A binder for this site faced a mixed chemical problem. The target, a VOC domain-containing protein from an Acidimicrobiia bacterium, set greasy and aromatic side chains beside charged ones, on strands flanked by proline-rich loops. A partner had to cover the nonpolar surface without stranding charges away from water. No binding measurements entered this account; every structure and effect was predicted.

The target sequence: MAAPVVHVEVRGLDEGALAAFYRDIFGWERNESLSIGSYSVAEIGAGDLTAATGPVPDWSARSVTFYIQVDDIEETLQRIEAAGGARVMPRTVGPDFGSKHILVFTKFVDPAGNVVGLVETPRS

The starting binder, a nanobody: QVQLQESGGGLVQAGGSLRLSCAASGTLGSIYSMGWYRQAPGKEREFVATIFSDGSTKYADSVKGRFTISRDNAKNTVYLQMNSLKPEDTAVYYCAVSLDGYFLDLYWGQGTQVTVSS

Here is the predicted structure of the unmutated complex.
Amino acid sequence: MAAPVVHVEVRGLDEGALAAFYRDIFGWERNESLSIGSYSVAEIGAGDLTAATGPVPDWSARSVTFYIQVDDIEETLQRIEAAGGARVMPRTVGPDFGSKHILVFTKFVDPAGNVVGLVETPRS
Amino acid sequence: QVQLQESGGGLVQAGGSLRLSCAASGTLGSIYSMGWYRQAPGKEREFVATIFSDGSTKYADSVKGRFTISRDNAKNTVYLQMNSLKPEDTAVYYCAVSLDGYFLDLYWGQGTQVTVSS
């Protein structure tokens, strides 16, 4: 079965305006329990996806990426490297915001140079 | 290029306190968040605490009430005050900085050892 995308991320220099744009046009309502600071998280779809707007550093203009859920990040990173991708960061256990999707994560670079995220399948 | 220098680690008896510091330097731009992760031998690197540019904080449940994170924006420095230390707090503590993200794009320091004896 194809690995699902479970989180999408849109970032920009004026993250407040960006958050309002996606809220007003697409209904991405900030979920306060999943959000912190200027990183705004909404539950979207049938509740099986989250979407975020957030900041970038001053020297960057924008970023769009997504997070694919896999059962084993380290095994997946090995397969990515064998297929022409590259690791960006180690497998990391992050803060528990109560998200169903995002606790154990990493990022990789695909063969075309896109930065894409991985999250590990959560436990019940 | 981002450079992070941790200090303040060491050996302490259970119930004791330590204060960690991490100074960020290099090509920084705006620092979105500064925080701490830890890794014990044979374990995954895990979140401890972070402080965001708006002053908001987040803590791992295992350290809430015992650890306090703070930052000095003028010095680009983050601090972790660790009180009521337990043997299970023993780990290498890594400073982590995000320039363009929440907690998902991190730049790491080299780590400082904290050892809590029973």

Residues were numbered sequentially along each chain, without an antibody scheme. In the starting model, the binder's CDR3 loop lay against the target's strands and nearby loops, while its framework met the target stretch from Arg91 to Pro95. A script chose the replacements, each made on the best design so far, the current lead.

Consider first S56L+F103E+L104M+D105Y. Binder Ser56 had no steady contact, Phe103 rested on target Pro95 and Phe97, Leu104 met target Tyr67, Ile102 and Phe105, and Asp105 paired with target Lys107. Predicted affinity was lowered relative to the start. No reliable pose emerged, and the blame could not be divided among the replacements.

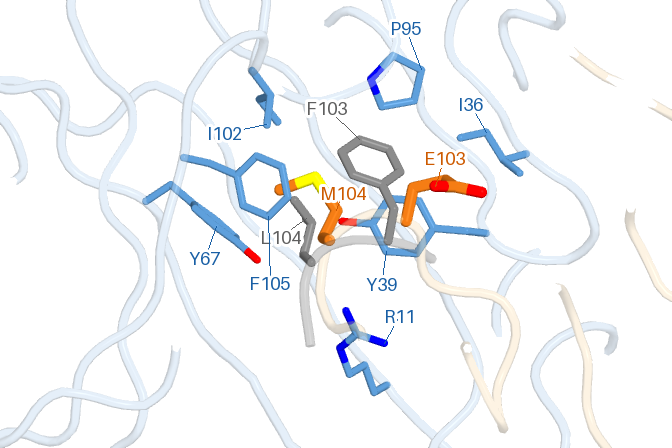
L104M and F103E near target Tyr67, Pro95, Ile102 and Phe105, with old side chains gray, new ones orange and target residues blue. In every panel, a dashed line is a polar contact in that particular model; a bond that most other predictions lack is treated as absent in the text.

Y102R+F103L+D105S+Y107H again altered the binder's Phe103 and Asp105, along with Tyr107, which grazed target Trp59, and Tyr102, which touched target Ile36 and Tyr39 and hydrogen-bonded to the Leu34 backbone. With these, the binder was predicted to bind less tightly. Its placement was uncertain, though losing aromatic packing and a salt bridge together was a plausible cause.

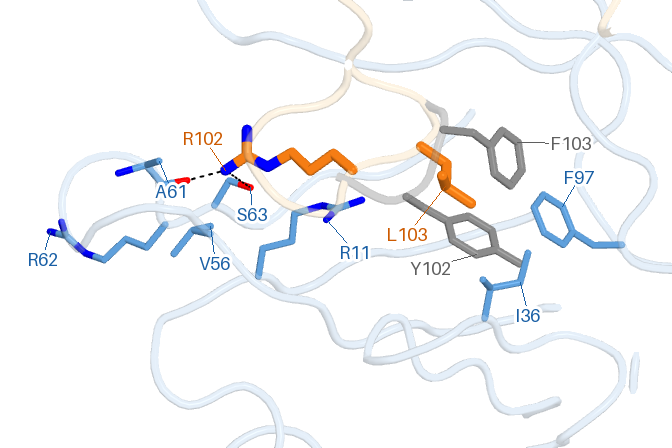
Y102R and F103L with target Arg11, Ile36 and Phe97.

D54V changed a CDR2 aspartate that had no lasting contact with the target. If the binder took it on, engagement was expected to be impaired. The model no longer settled on a pose, a result the contacts did not explain.

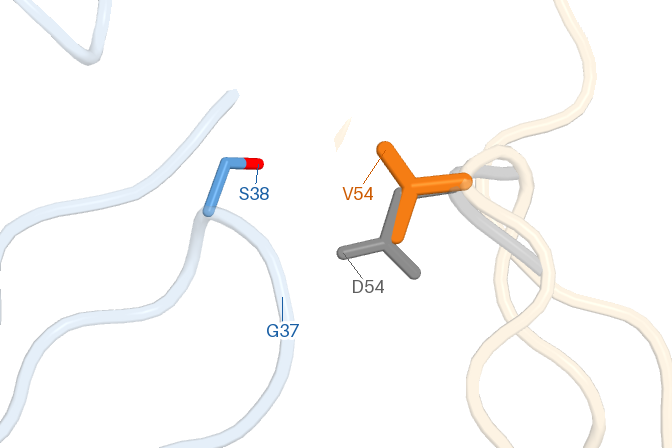
D54V, laid onto the earlier pose, near target Gly37 and Ser38.

Next came F103Q alone, removing the binder ring that lay on target Pro95 and Phe97. Predicted affinity was raised greatly, and this became the current lead. Gln103 kept both neighbors. Elsewhere, binder Gln1 reached target Trp59, Gly29 hydrogen-bonded to target Asp58, and Leu99 met target Arg11, although the binder's Asp100 lost its salt bridge to Arg11 and its Trp108 left target Thr92. A slimmer, flexible, neutral side chain may have let the whole binder seat better.

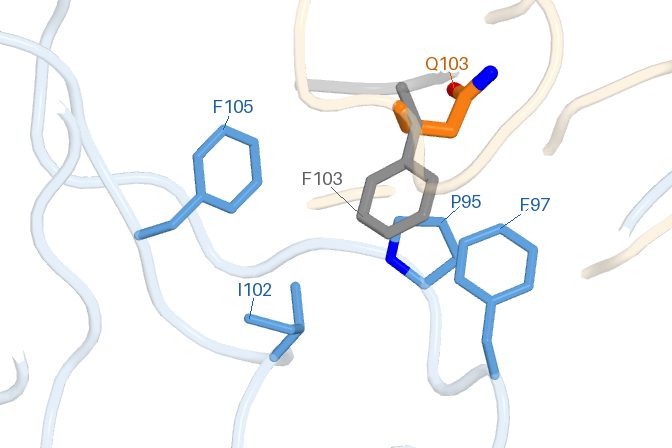
F103Q beside target Pro95 and Phe97.

Y102L replaced a binder tyrosine that now touched target His7, Ile36, Tyr39, Val41, Phe97, Ser99 and Ile102, besides bonding to the Leu34 backbone. With leucine, the modelled binder held the target less tightly. Leu102 retained only Tyr39 and Phe97, suggesting that hydrophobicity could not substitute for tyrosine's reach and hydrogen bonding.

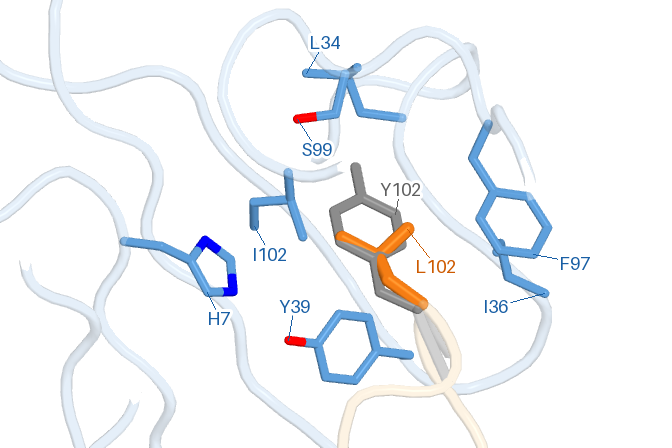
Y102L among target Leu34, Ile36, Tyr39 and Phe97.

I31V+Y102E+L104I+L106F changed that same tyrosine and the binder's Leu104, which now added a backbone hydrogen bond with target Lys107 to its packing. Binder Ile31 skimmed target Glu15 and Ser38, and Leu106 leaned on target Phe105. Engagement was predicted to be severely impaired. No credible complex formed, perhaps because two well-packed residues were disturbed at once.

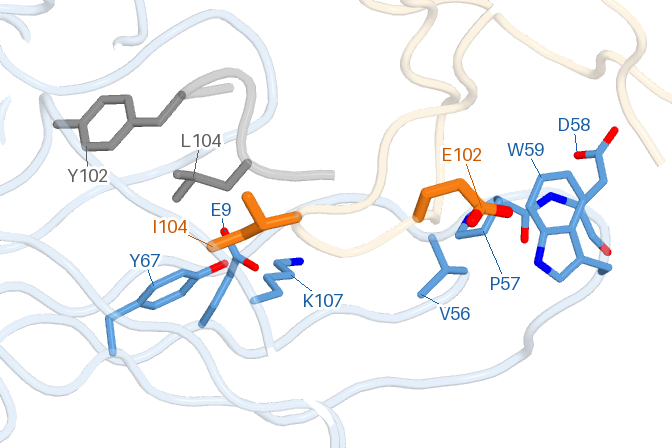
Y102E and L104I, overlaid on the earlier pose, with target Glu9, Tyr67 and Lys107.

Consider F52L, at a CDR2 ring that contacted target Ile36 and Phe97. Computed affinity was neither appreciably raised nor lowered, and the lead stayed. Leu52 only brushed Ile36, but binder Asp100 regained its salt bridge to target Arg11. Gains and losses around the interface may have balanced.

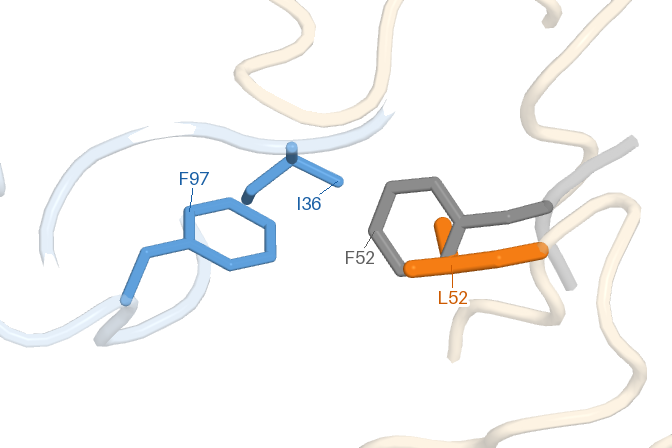
F52L beside target Ile36 and Phe97.

T27I altered a CDR1 threonine that rested against target Asp58. With it, the binder appeared in the model to bind far less tightly. Ile27 lay on target Pro57 instead, and the binder lost Gly29's hydrogen bond to Asp58 and Gln1's contact with target Trp59. The larger, nonpolar side chain seemed to shift CDR1 along the target loop, and new contacts with Pro57 did not compensate.

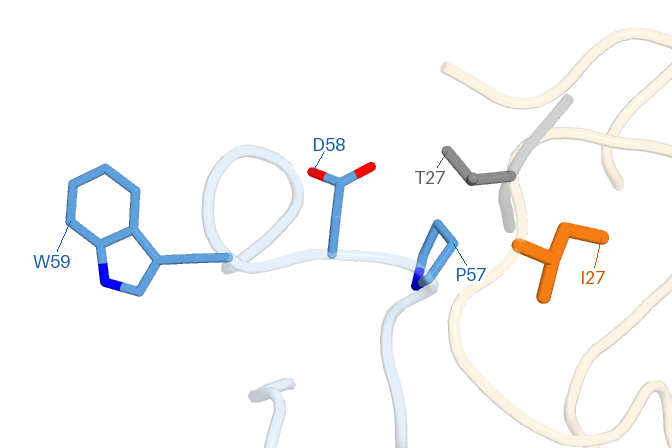
T27I near target Pro57, Asp58 and Trp59.

The next step was L28I+K58H+L99E+Y107D. Binder Leu28 bonded backbone to backbone with target Asp58 and, like Tyr107, touched target Trp59. Binder Lys58 ran along target Pro95, Asp96 and Phe97, and Leu99 met target Arg11, Val56 and Pro57. Engagement was predicted to be enhanced, making this the current lead.

Ile28 had no steady partner and Asp107 scarcely reached Trp59. His58 kept Phe97 and a hydrogen bond to the Asp96 backbone, while Glu99 lay on target Pro55 and Pro57. Binder Asp100 recovered its salt bridge with Arg11, which may have helped, but no single replacement could be credited.

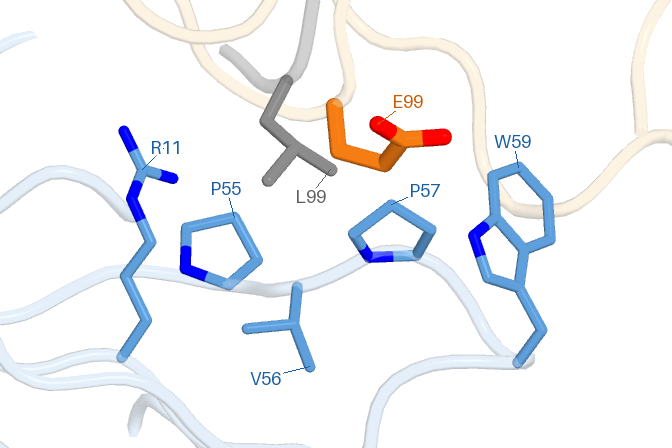
L99E near target Arg11, Pro55, Val56 and Pro57.

Consider G101A+Y102R+L104I+D105A. Binder Gly101 lightly touched target Ile36 and Phe97, and Asp105 now only grazed target Arg11 and Lys107. Tyr102 still occupied the patch around target Tyr39, and Leu104 the one around target Tyr67. Predicted affinity fell sharply. The binder could not be placed with confidence, possibly because so much CDR3 packing had changed.

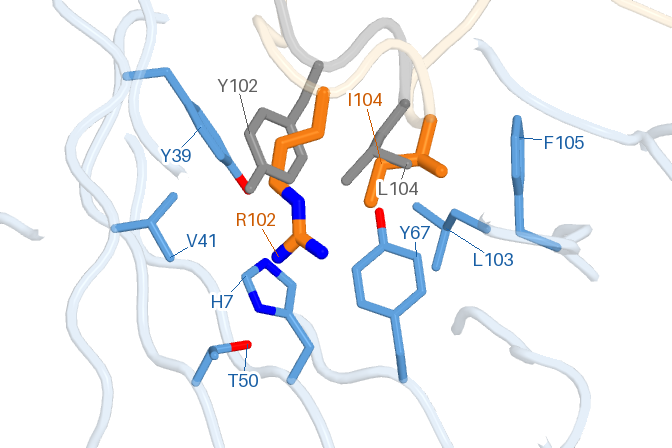
Y102R and L104I with target Tyr39, Val41, Tyr67 and Phe105.

L104E singled out the binder leucine nestled against target Tyr67, Ile102 and Phe105. With glutamate, the binder was predicted to bind much less tightly. No dependable pose remained. Burying a carboxylate among those side chains would probably cost hydration with little in return.

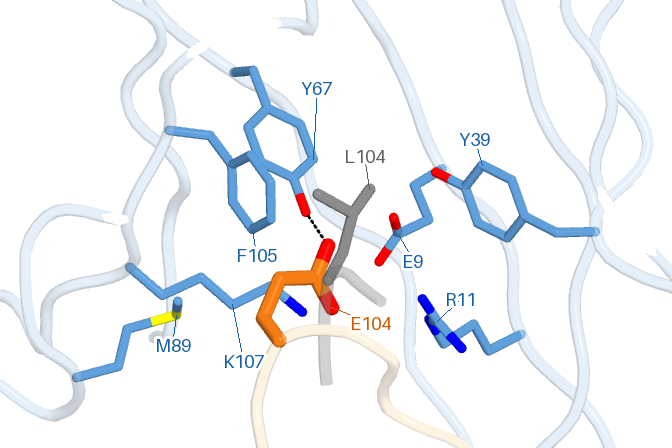
L104E near target Tyr67, Phe105 and Lys107.

D100Q changed the binder aspartate that paired with target Arg11 and touched Tyr39 and Pro55. If the binder took it on, engagement was expected to be badly impaired. The docking became uncertain. Glutamine was longer and uncharged, so the arginine presumably lost a well-fitted partner. Yet an earlier lead had managed without that bridge, so charge may not have been the whole explanation.

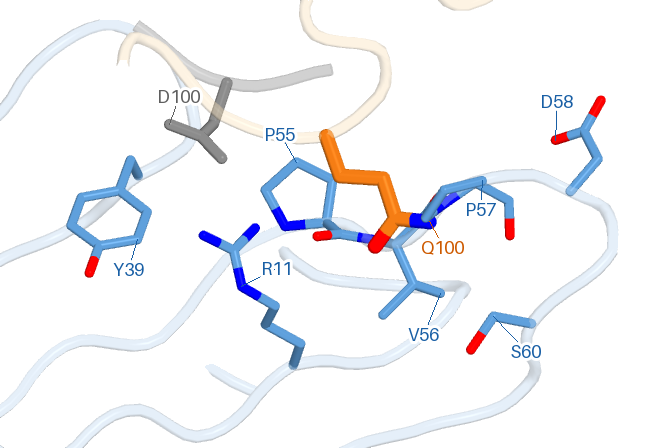
D100Q, superimposed on the earlier pose, with target Arg11, Tyr39 and Pro55.

Consider Y102T, where the binder's tyrosine spanned target Ile36, Tyr39, Val41 and Ser99 and bonded to the Leu34 backbone. Computed affinity was lowered steeply, and no convincing arrangement was found. Threonine kept a hydroxyl but was probably too short to fill the space. Together with leucine, it pointed to a need for the large ring.

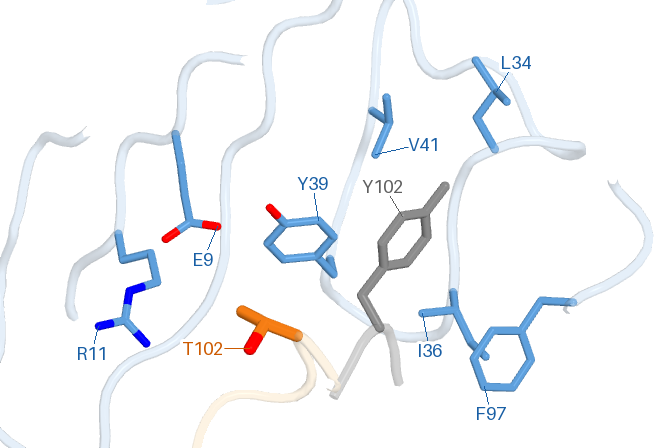
Y102T among target Leu34, Ile36, Tyr39 and Val41.

G29S+H58Y+Y102D+L104F revisited the binder's packed Tyr102 and Leu104. It also changed Gly29, in slight contact with target Asp58, and His58, which met target Asp96 and Phe97. With this set, modelled binding was far weaker. The pose was unresolved; a small, charged residue in the tyrosine's place might have sufficed, but nothing here isolated it.

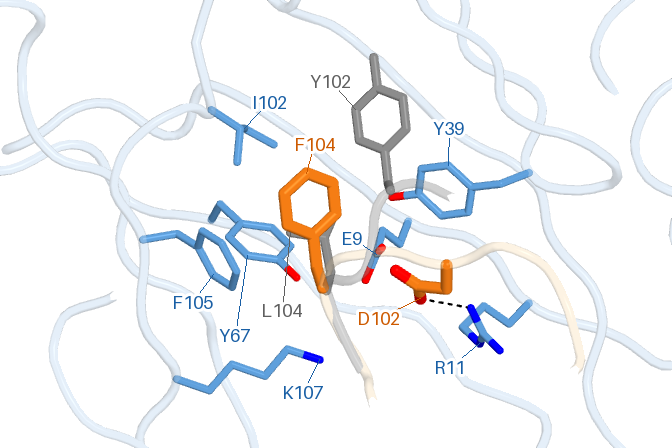
L104F and Y102D with target Tyr39, Tyr67, Ile102 and Phe105.

E99L restored the binder's original leucine where glutamate lay on target Pro55 and Pro57. Engagement was predicted to be enhanced, and this became the current lead. Leu99 also reached target Val56, and a nonpolar side chain plausibly suited that proline and valine surface better. Binder Ile28 gained a backbone bond with target Asp58, Thr50 met target Phe97, and Tyr102 traded its hydrogen bond with target Leu34 for one with target Lys100. The earlier combined gain had therefore probably come despite L99E.

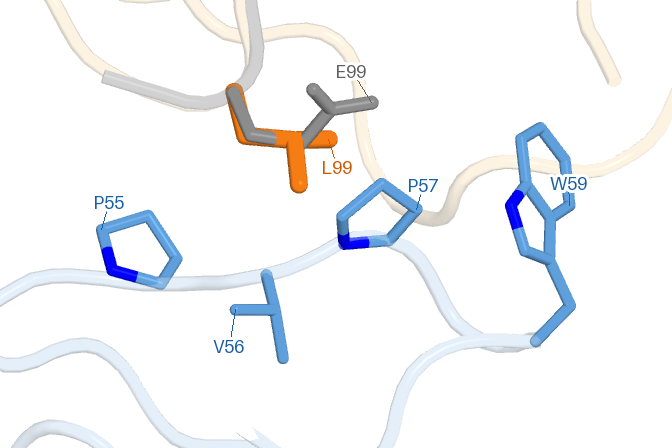
E99L against target Pro55, Val56 and Pro57.

Consider Q103E, at a binder glutamine by now only loosely touching target Pro95, Phe97, Lys100 and Phe105. Predicted affinity dropped heavily, and no trustworthy pose survived. The two side chains were nearly identical in shape, so the likely fault was a negative charge in largely nonpolar surroundings, even with a lysine nearby.

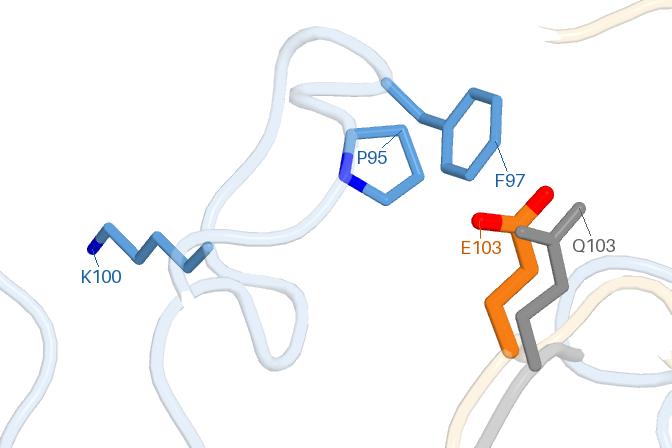
Q103E near target Pro95, Phe97 and Lys100.

D105Q replaced a binder aspartate that now formed salt bridges with both target Arg11 and Lys107. With it, the binder was computed to bind far less tightly. Gln105 still touched Arg11, but the bridges vanished, as did binder Tyr102's contacts with target Lys100. The neighboring positive charges apparently called for an anion.

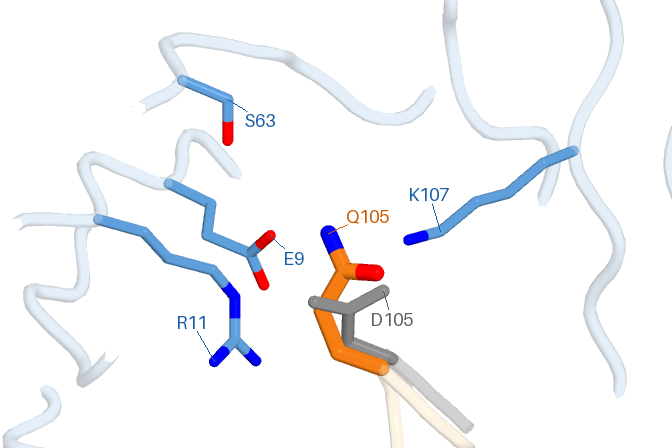
D105Q beside target Arg11 and Lys107.

L104I exchanged the binder's leucine for its isomer, at the position that contacted target Tyr67, Ile102 and Phe105 and bonded through its backbone to Lys107. Engagement was expected to be strongly impaired. Ile104 kept the same nonpolar neighbors but lost the hydrogen bond, and binder Tyr102 parted from target Lys100. Branching closer to the backbone may have shifted the loop, suggesting that shape mattered here as well as greasiness.

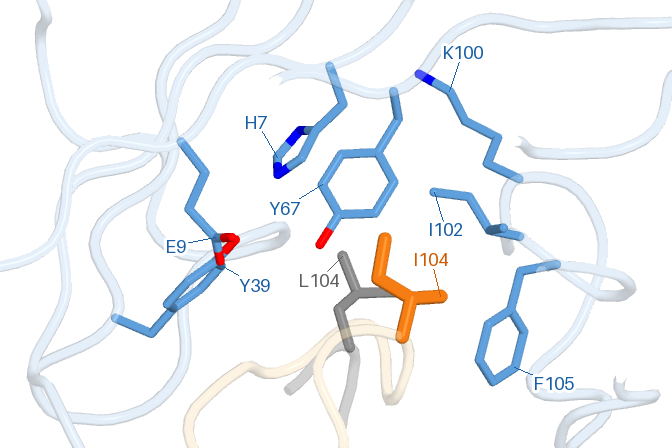
L104I among target Tyr67, Ile102 and Phe105.

The best design overall was the lead obtained with E99L. It differed from the start by L28I+K58H+F103Q+Y107D, had a confidently modelled interface, and was predicted to bind far better.

Its sequence: QVQLQESGGGLVQAGGSLRLSCAASGTIGSIYSMGWYRQAPGKEREFVATIFSDGSTHYADSVKGRFTISRDNAKNTVYLQMNSLKPEDTAVYYCAVSLDGYQLDLDWGQGTQVTVSS

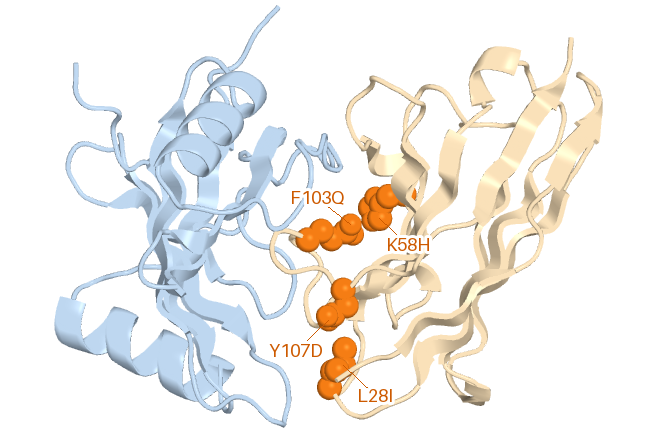
The whole final complex, with the target pale blue, the binder pale orange and side chains that differ from the start as orange spheres.

The predictions favored a binder whose CDR3 matched the target patch by patch. They preferred leucine at binder position 99 for target Pro55 to Pro57, tyrosine at 102 for target Ile36, Tyr39 and Val41, and leucine at 104 for target Tyr67, Ile102 and Phe105. Aspartates at 100 and 105 answered target Arg11, the latter also Lys107, and neutral glutamine suited position 103. Around this core, binder Tyr37, Glu44, Arg45 and Phe47 held the target loop from Pro90 to Phe97, although those framework positions were never varied.

Binder position 52 tolerated leucine. The predictions argued against glutamate at 99, 103 or 104, a smaller side chain at 102, glutamine for either aspartate, isoleucine at 27 or 104, and valine at 54.